User: What is the target?

Advisor: It is a carrier domain-containing protein from Leifsonia sp. AK011, possibly just one domain of it. The site is mostly helical, with neighbouring loops, and mixes hydrophobic and charged side chains. Every structure and binding effect here is a computer prediction, not a measurement.

User: The target sequence is: MAQQIKMSATAIELEFEEAAPDASHGGAPVVDRFGMPLTPNAARMMPVATLQAAMSKALAHLKRTTPAELLKGGAGSADGTSALDSIEVIWLLAKMKRAFGHSVLDLSNVPRSQWSTLGAVSALVHDAIAEMP

My starting binder, a 92-residue minibinder, is: QEEEEEENEEELERRIDRALDKLVRPLLKVNKEIAKEGGDDDEEDDERYQMRFQKAFIRFIKRRGLNERILEALIEFLRQFLLLFRRERRRQ

Advisor: Its first and third helices face the site, covering the target's I87, I90 and W91. Each change applies to the binder and is judged against the template, meaning the best design so far.

User: I'm planning to introduce F81Y+R87Q in helix 3. F81 rests on the target's I87 and I90, and R87 hydrogen-bonds to the backbone of the target's S108. What happens to binding?

Advisor: Predicted binding increases, and this variant becomes the template. Y81 keeps the old contacts and adds the target's S86, while Q87 lies against S108 without the hydrogen bond. Tyrosine's hydroxyl may suit that polar edge, but neither change can be credited alone.

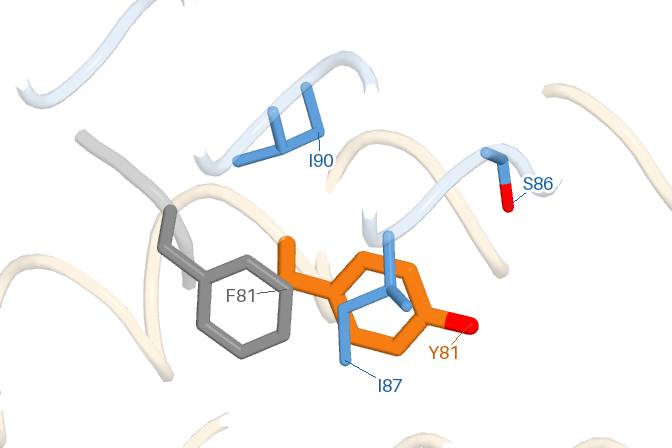
F81Y beside the target's S86, I87 and I90, with the old side chain gray, the new one orange and target residues blue. The close-ups each come from a single predicted structure, whose polar contacts are dashed; some don't hold up in repeat predictions, and the text doesn't count them.

User: Binder F77 sits among the target's I87, I90, W91 and A94. Predict the consequence of F77Y for target engagement.

Advisor: Weaker engagement is predicted, so the template stays. Y77 still touches the target's I90, W91 and A94, and hydrogen-bonds to the backbone of I87. That bond may not repay the cost of putting a hydroxyl in such hydrophobic surroundings.

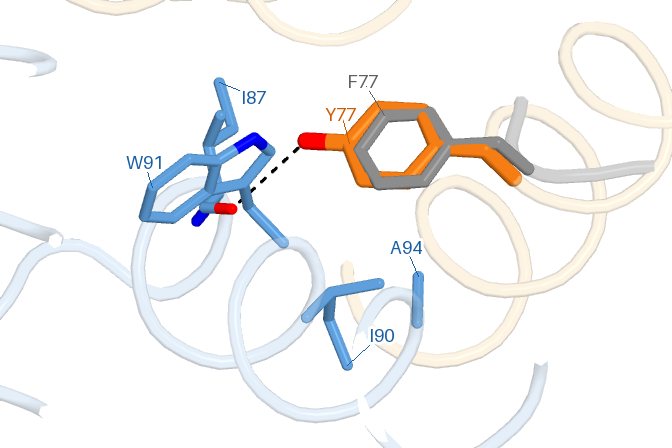
F77Y with the target's I87, I90, W91 and A94.

User: N31, in binder helix 1, touches and hydrogen-bonds to the target's D85. Can I order N31P without worrying about losing binding?

Advisor: No, predicted binding drops sharply, and no reliable complex emerges. Proline cannot donate that hydrogen bond and tends to disrupt helices, which may unsettle this stretch of the binder. N31 stays.

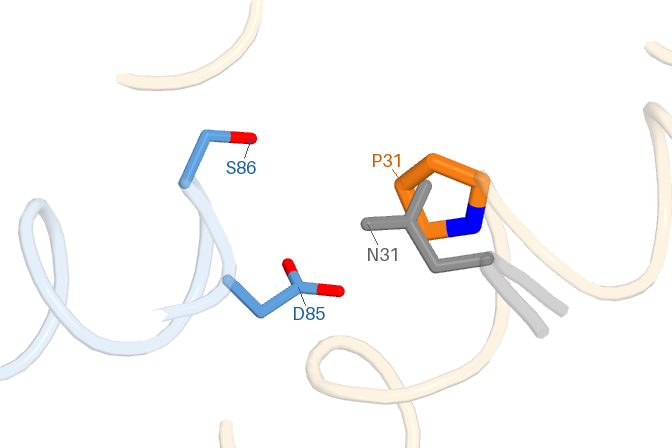
N31P overlaid on the template's pose, near the target's D85 and S86.

User: Binder E88 lies against the target's R112 and W115. Would E88D tighten or loosen the grip on the target?

Advisor: Neither, by prediction, and the template keeps E88. The shorter aspartate only grazes the target's R112. It preserves the negative charge, which may matter more here than close packing.

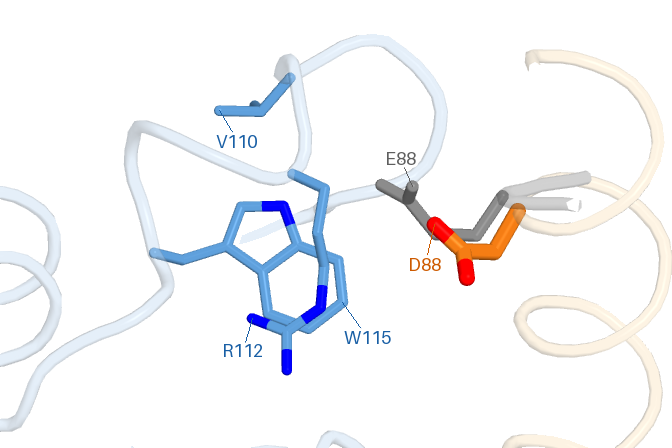
E88D with the target's V110, R112 and W115.

User: Binder V24 contacts the target's L62 and W91, and N31 bonds to the target's D85. Classify V24L+N31R as affinity-enhancing, affinity-reducing, or neutral.

Advisor: Strongly affinity-reducing in the prediction, so it is set aside. The binder has no dependable placement from which to read contacts. Both side chains grow, making crowding plausible, though either could be responsible.

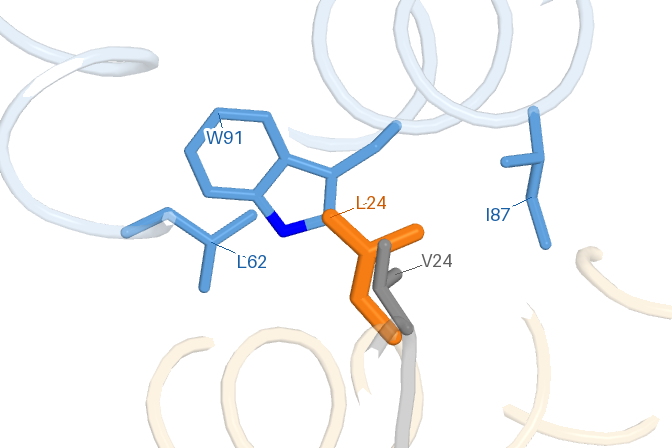
V24L with the target's L62, I87 and W91.

User: Would F77M hurt how this binder sticks? It replaces the ring lying on the target's I87, I90, W91 and A94.

Advisor: Yes, it's predicted to hurt badly, leaving the docking uncertain, so F77 remains. Methionine is hydrophobic but flexible. Together with the tyrosine result, this suggests the patch prefers a flat, rigid, wholly nonpolar ring.

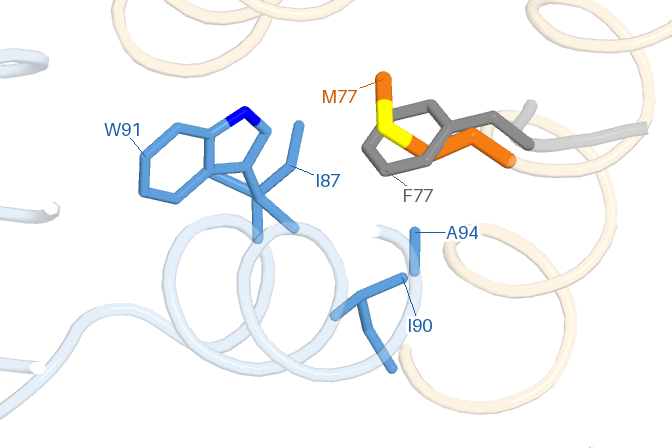
F77M superimposed on the template's pose, with the target's I87, I90, W91 and A94.

User: I'm considering E3A+L28A+N31H. Binder E3 has no lasting target contact, L28 meets the target's D85, I87 and E88, and N31 bonds to D85. What happens to binding?

Advisor: Predicted binding decreases steeply, with no trustworthy pose, and the template stands. Trimming L28 to alanine probably removes useful packing, but this variant cannot separate the effects of its changes.

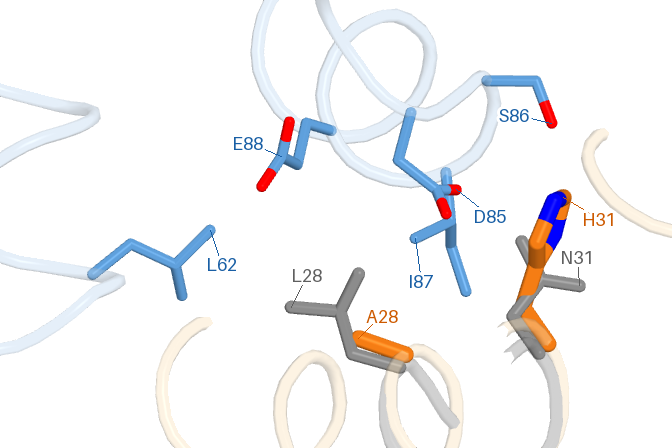
L28A+N31H laid onto the template's pose, with the target's L62, D85, S86, I87 and E88.

User: Predict the consequence of Y81F+L83I+L84A. Y81 touches the target's S86, I87 and I90, L83 has no steady partner, and L84 touches the target's I90 and L107.

Advisor: Engagement is expected to weaken, so these changes are not kept. F81 retains only the target's I87, A84 only I90, and I83 stays out of contact. Thinner packing along helix 3 may outweigh new bonds from binder E13 and D21 to the target's R98 and K95, respectively.

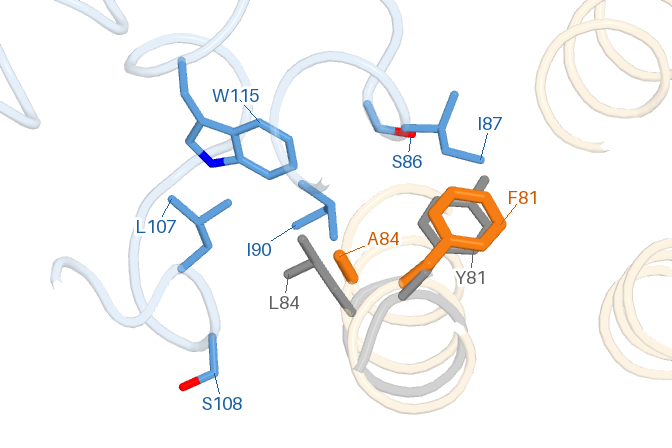
Y81F+L84A with the target's S86, I87, I90 and L107.

User: Can I order V24A without losing binding? The valine sits against the target's L62 and W91.

Advisor: Yes, predicted binding improves greatly, and this is the new template. A24 keeps both contacts. Binder D21 gains a salt bridge to the target's K95, R25 a hydrogen bond to the backbone of the target's H61, and L28 a contact with the target's L62. The smaller side chain probably lets helix 1 settle closer.

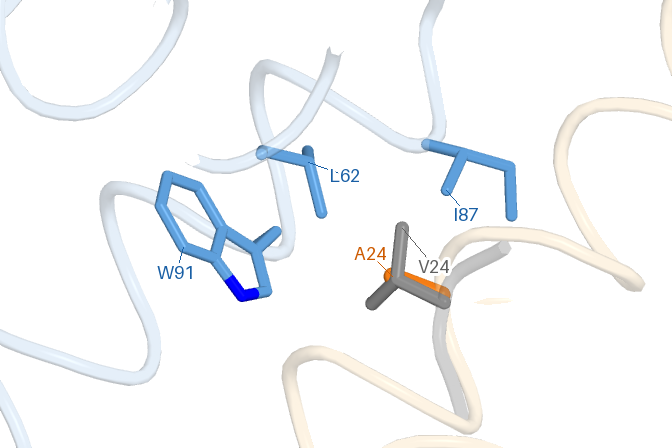
V24A with the target's L62, I87 and W91.

User: Would A73V+Y81F+R91A tighten or loosen the grip? Binder A73 just brushes the target's R98. Y81 bonds to the target's S86 and touches I87 and I90, while R91 bonds to the target backbone at S108 and V110 and touches N109.

Advisor: Tighten it, the prediction says, so all these changes enter the template. V73 rests against the target's R98, F81 keeps I87 and I90, and A91 has no steady contact. Binder D17 gains a backbone hydrogen bond with the target's K95. Better packing near R98 may offset the lost hydrogen bonds, though no change is isolated.

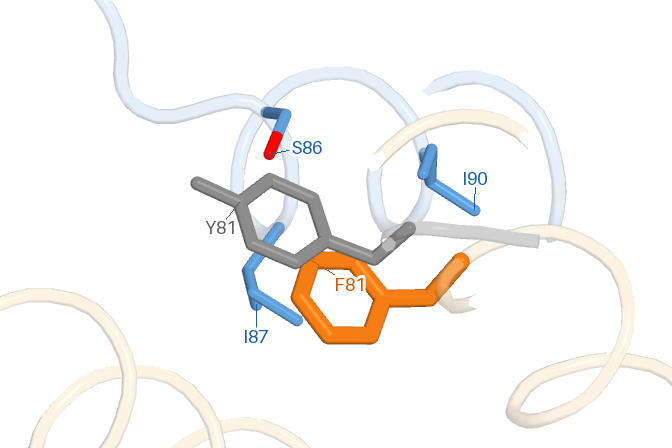
Y81F with the target's S86, I87 and I90.

User: Classify I16H+D21K+F81L by its effect on affinity. Binder I16 leans on the target's R98, and F81 on the target's I87 and I90. D21 hydrogen-bonds to the target's H61 and W91 and forms a salt bridge with K95.

Advisor: It is computed to be severely affinity-reducing and is dropped. No convincing complex forms. A lysine facing the target's K95 would swap attraction for repulsion, although losing the isoleucine or the aromatic ring could also contribute.

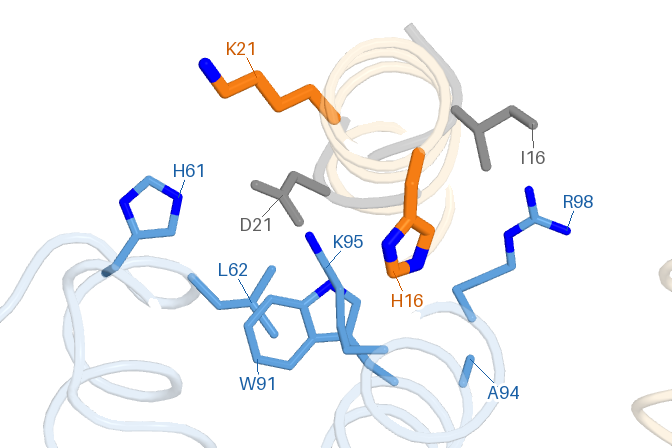
D21K+I16H overlaid on the template's pose, with the target's H61, W91, K95 and R98.

User: Would L84A alone hurt binding? The leucine touches the target's I90 and L107.

Advisor: No real effect is predicted, and the template keeps L84. A84 still reaches the target's I90 but not L107, and binder F81 loses its contact with I90. Leucine's bulk appears dispensable in this template.

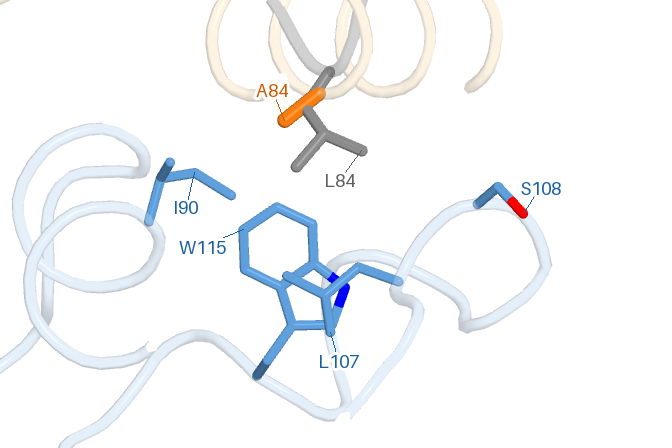
L84A with the target's I90, L107, S108 and W115.

User: I'm planning L83I, at a binder position with no steady target contact. What happens to binding?

Advisor: Predicted binding stays put, as does the template. I83 also lacks a partner, though binder L84 now touches the target's W115. A conservative swap outside the interface probably has little to alter.

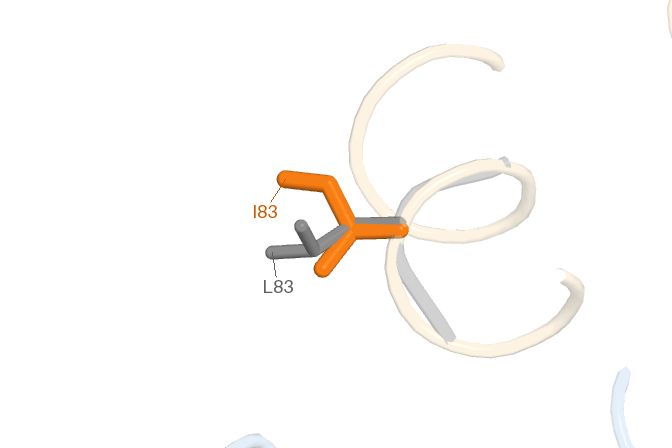
L83I, with no target residue near enough to draw.

User: Binder A24 contacts the target's L62 and W91. Predict the consequence of A24V.

Advisor: Weaker engagement is predicted, so A24 stays. Valine adds a contact with the target's I87, but binder D17 loses its hold on the target's K95 and pairs with R98 instead. The branched side chain seems to shift helix 1, consistent with the earlier gain from alanine.

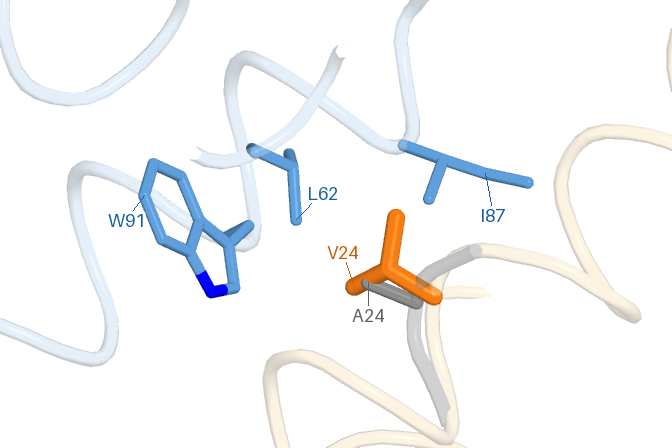
A24V with the target's L62, I87 and W91.

User: Can I safely order I16D+D21H? I16 lies on the target's R98, and D21 bonds to the target's H61, W91 and K95.

Advisor: No, predicted binding falls drastically and the pose becomes unreliable, so the template is unchanged. An acid near the target's R98 sounds attractive, but the variant gives up both hydrophobic packing and the carboxylate facing K95. Either loss could explain it.

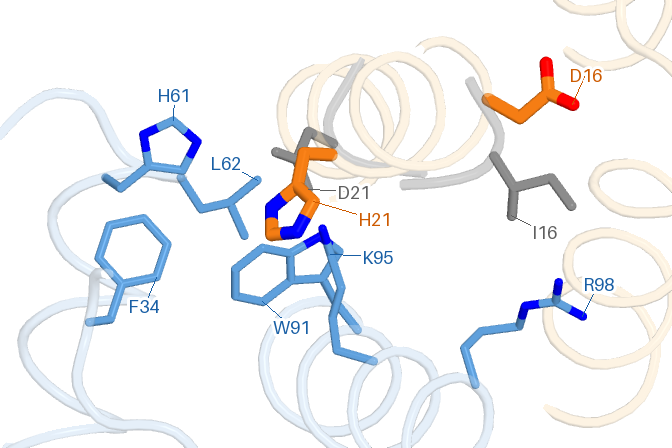
D21H+I16D placed on the template's pose, with the target's H61, W91, K95 and R98.

User: Would R25N+L28K+F77V tighten or loosen the grip? R25 bonds to the target backbone at H61 and L62, beside the like-charged R64. L28 touches the target's D85, I87 and E88, and F77 the target's I90, W91 and A94.

Advisor: Loosen it greatly, by prediction, with no credible docking, so it is discarded. Losing the ring at 77 is a likely cause, given the methionine result. Shortening R25 and putting a charge at 28 may add to the damage.

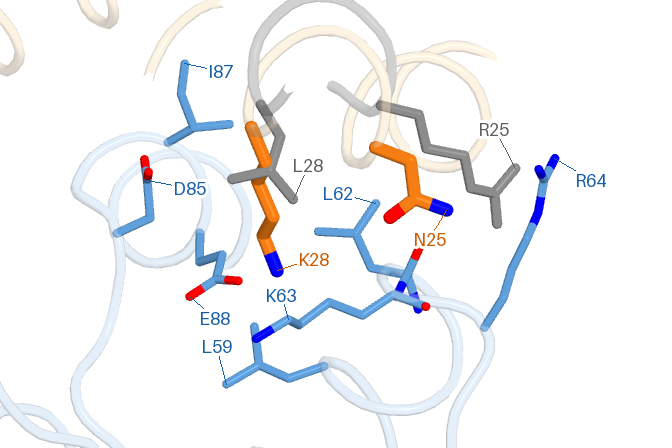
L28K+R25N overlaid on the template's pose, with the target's L62, R64, D85, I87 and E88.

User: Classify N31H+A35K+L84A. N31 bonds to the target's D85 and touches I87, A35 has no steady contact, and L84 meets the target's I90 and L107.

Advisor: Affinity-enhancing in the prediction, and it becomes the template. H31 lies against the target's D85 and I87, K35 forms a salt bridge with D85, and A84 touches I90 and W115. L84A alone was neutral, so the gain probably involves the helix 1 changes, perhaps the new charge pair. Histidine at 31 is evidently tolerated here, so it need not have caused the earlier loss alongside L28A.

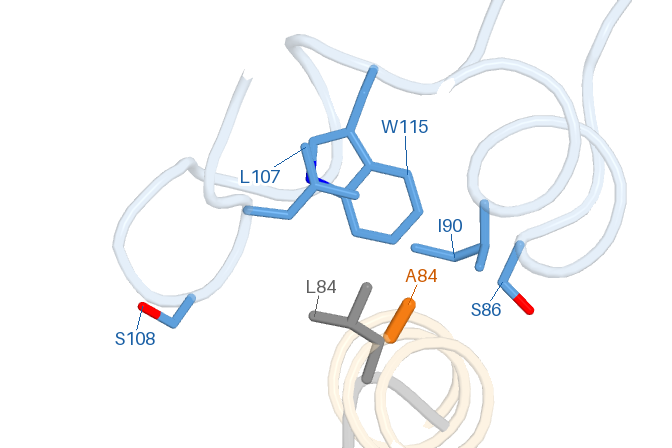
L84A with the target's S86, I90, L107 and W115.

User: Which design is best overall?

Advisor: That last variant, predicted to bind far better than the start, in a confidently modelled complex. It carries V24A+N31H+A35K+A73V+L84A+R87Q+R91A.

Its sequence is: QEEEEEENEEELERRIDRALDKLARPLLKVHKEIKKEGGDDDEEDDERYQMRFQKAFIRFIKRRGLNERILEVLIEFLRQFLLAFRQERRAQ

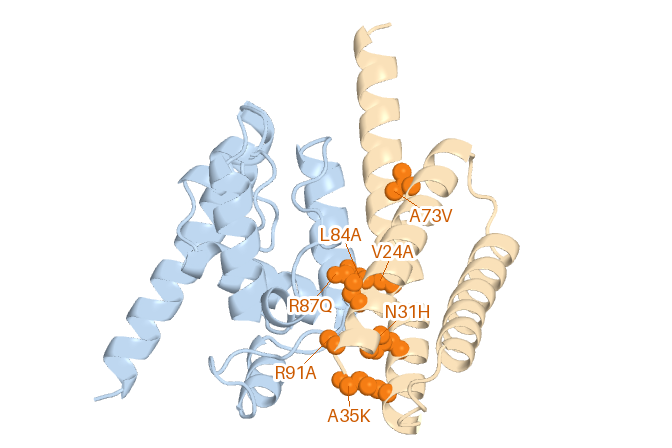
The whole final complex, with the target pale blue, the binder pale orange and side chains that differ from the start as orange spheres.

User: What does this target want from a binder?

Advisor: The predictions favor a nonpolar centre over the target's I87, I90, W91 and A94, with phenylalanine at binder position 77 and an aromatic ring at 81. Position 24 does best small, with alanine against the target's L62 and W91.

Around that centre, the favored design matches charges: binder D17 and D21 face the target's K95, E13 faces R98, E88 faces R112, and K35 faces D85. Binder I16, L28 and V73 add hydrophobic packing, and R25 bonds to the target's backbone, though none of these was changed alone. Positions 83, 84 and 88 tolerate the swaps tried singly.

The predictions argue against tyrosine or methionine at 77, extra bulk at 24 and proline at 31. They also caution against replacing I16, D21 or L28, on evidence from combined changes only.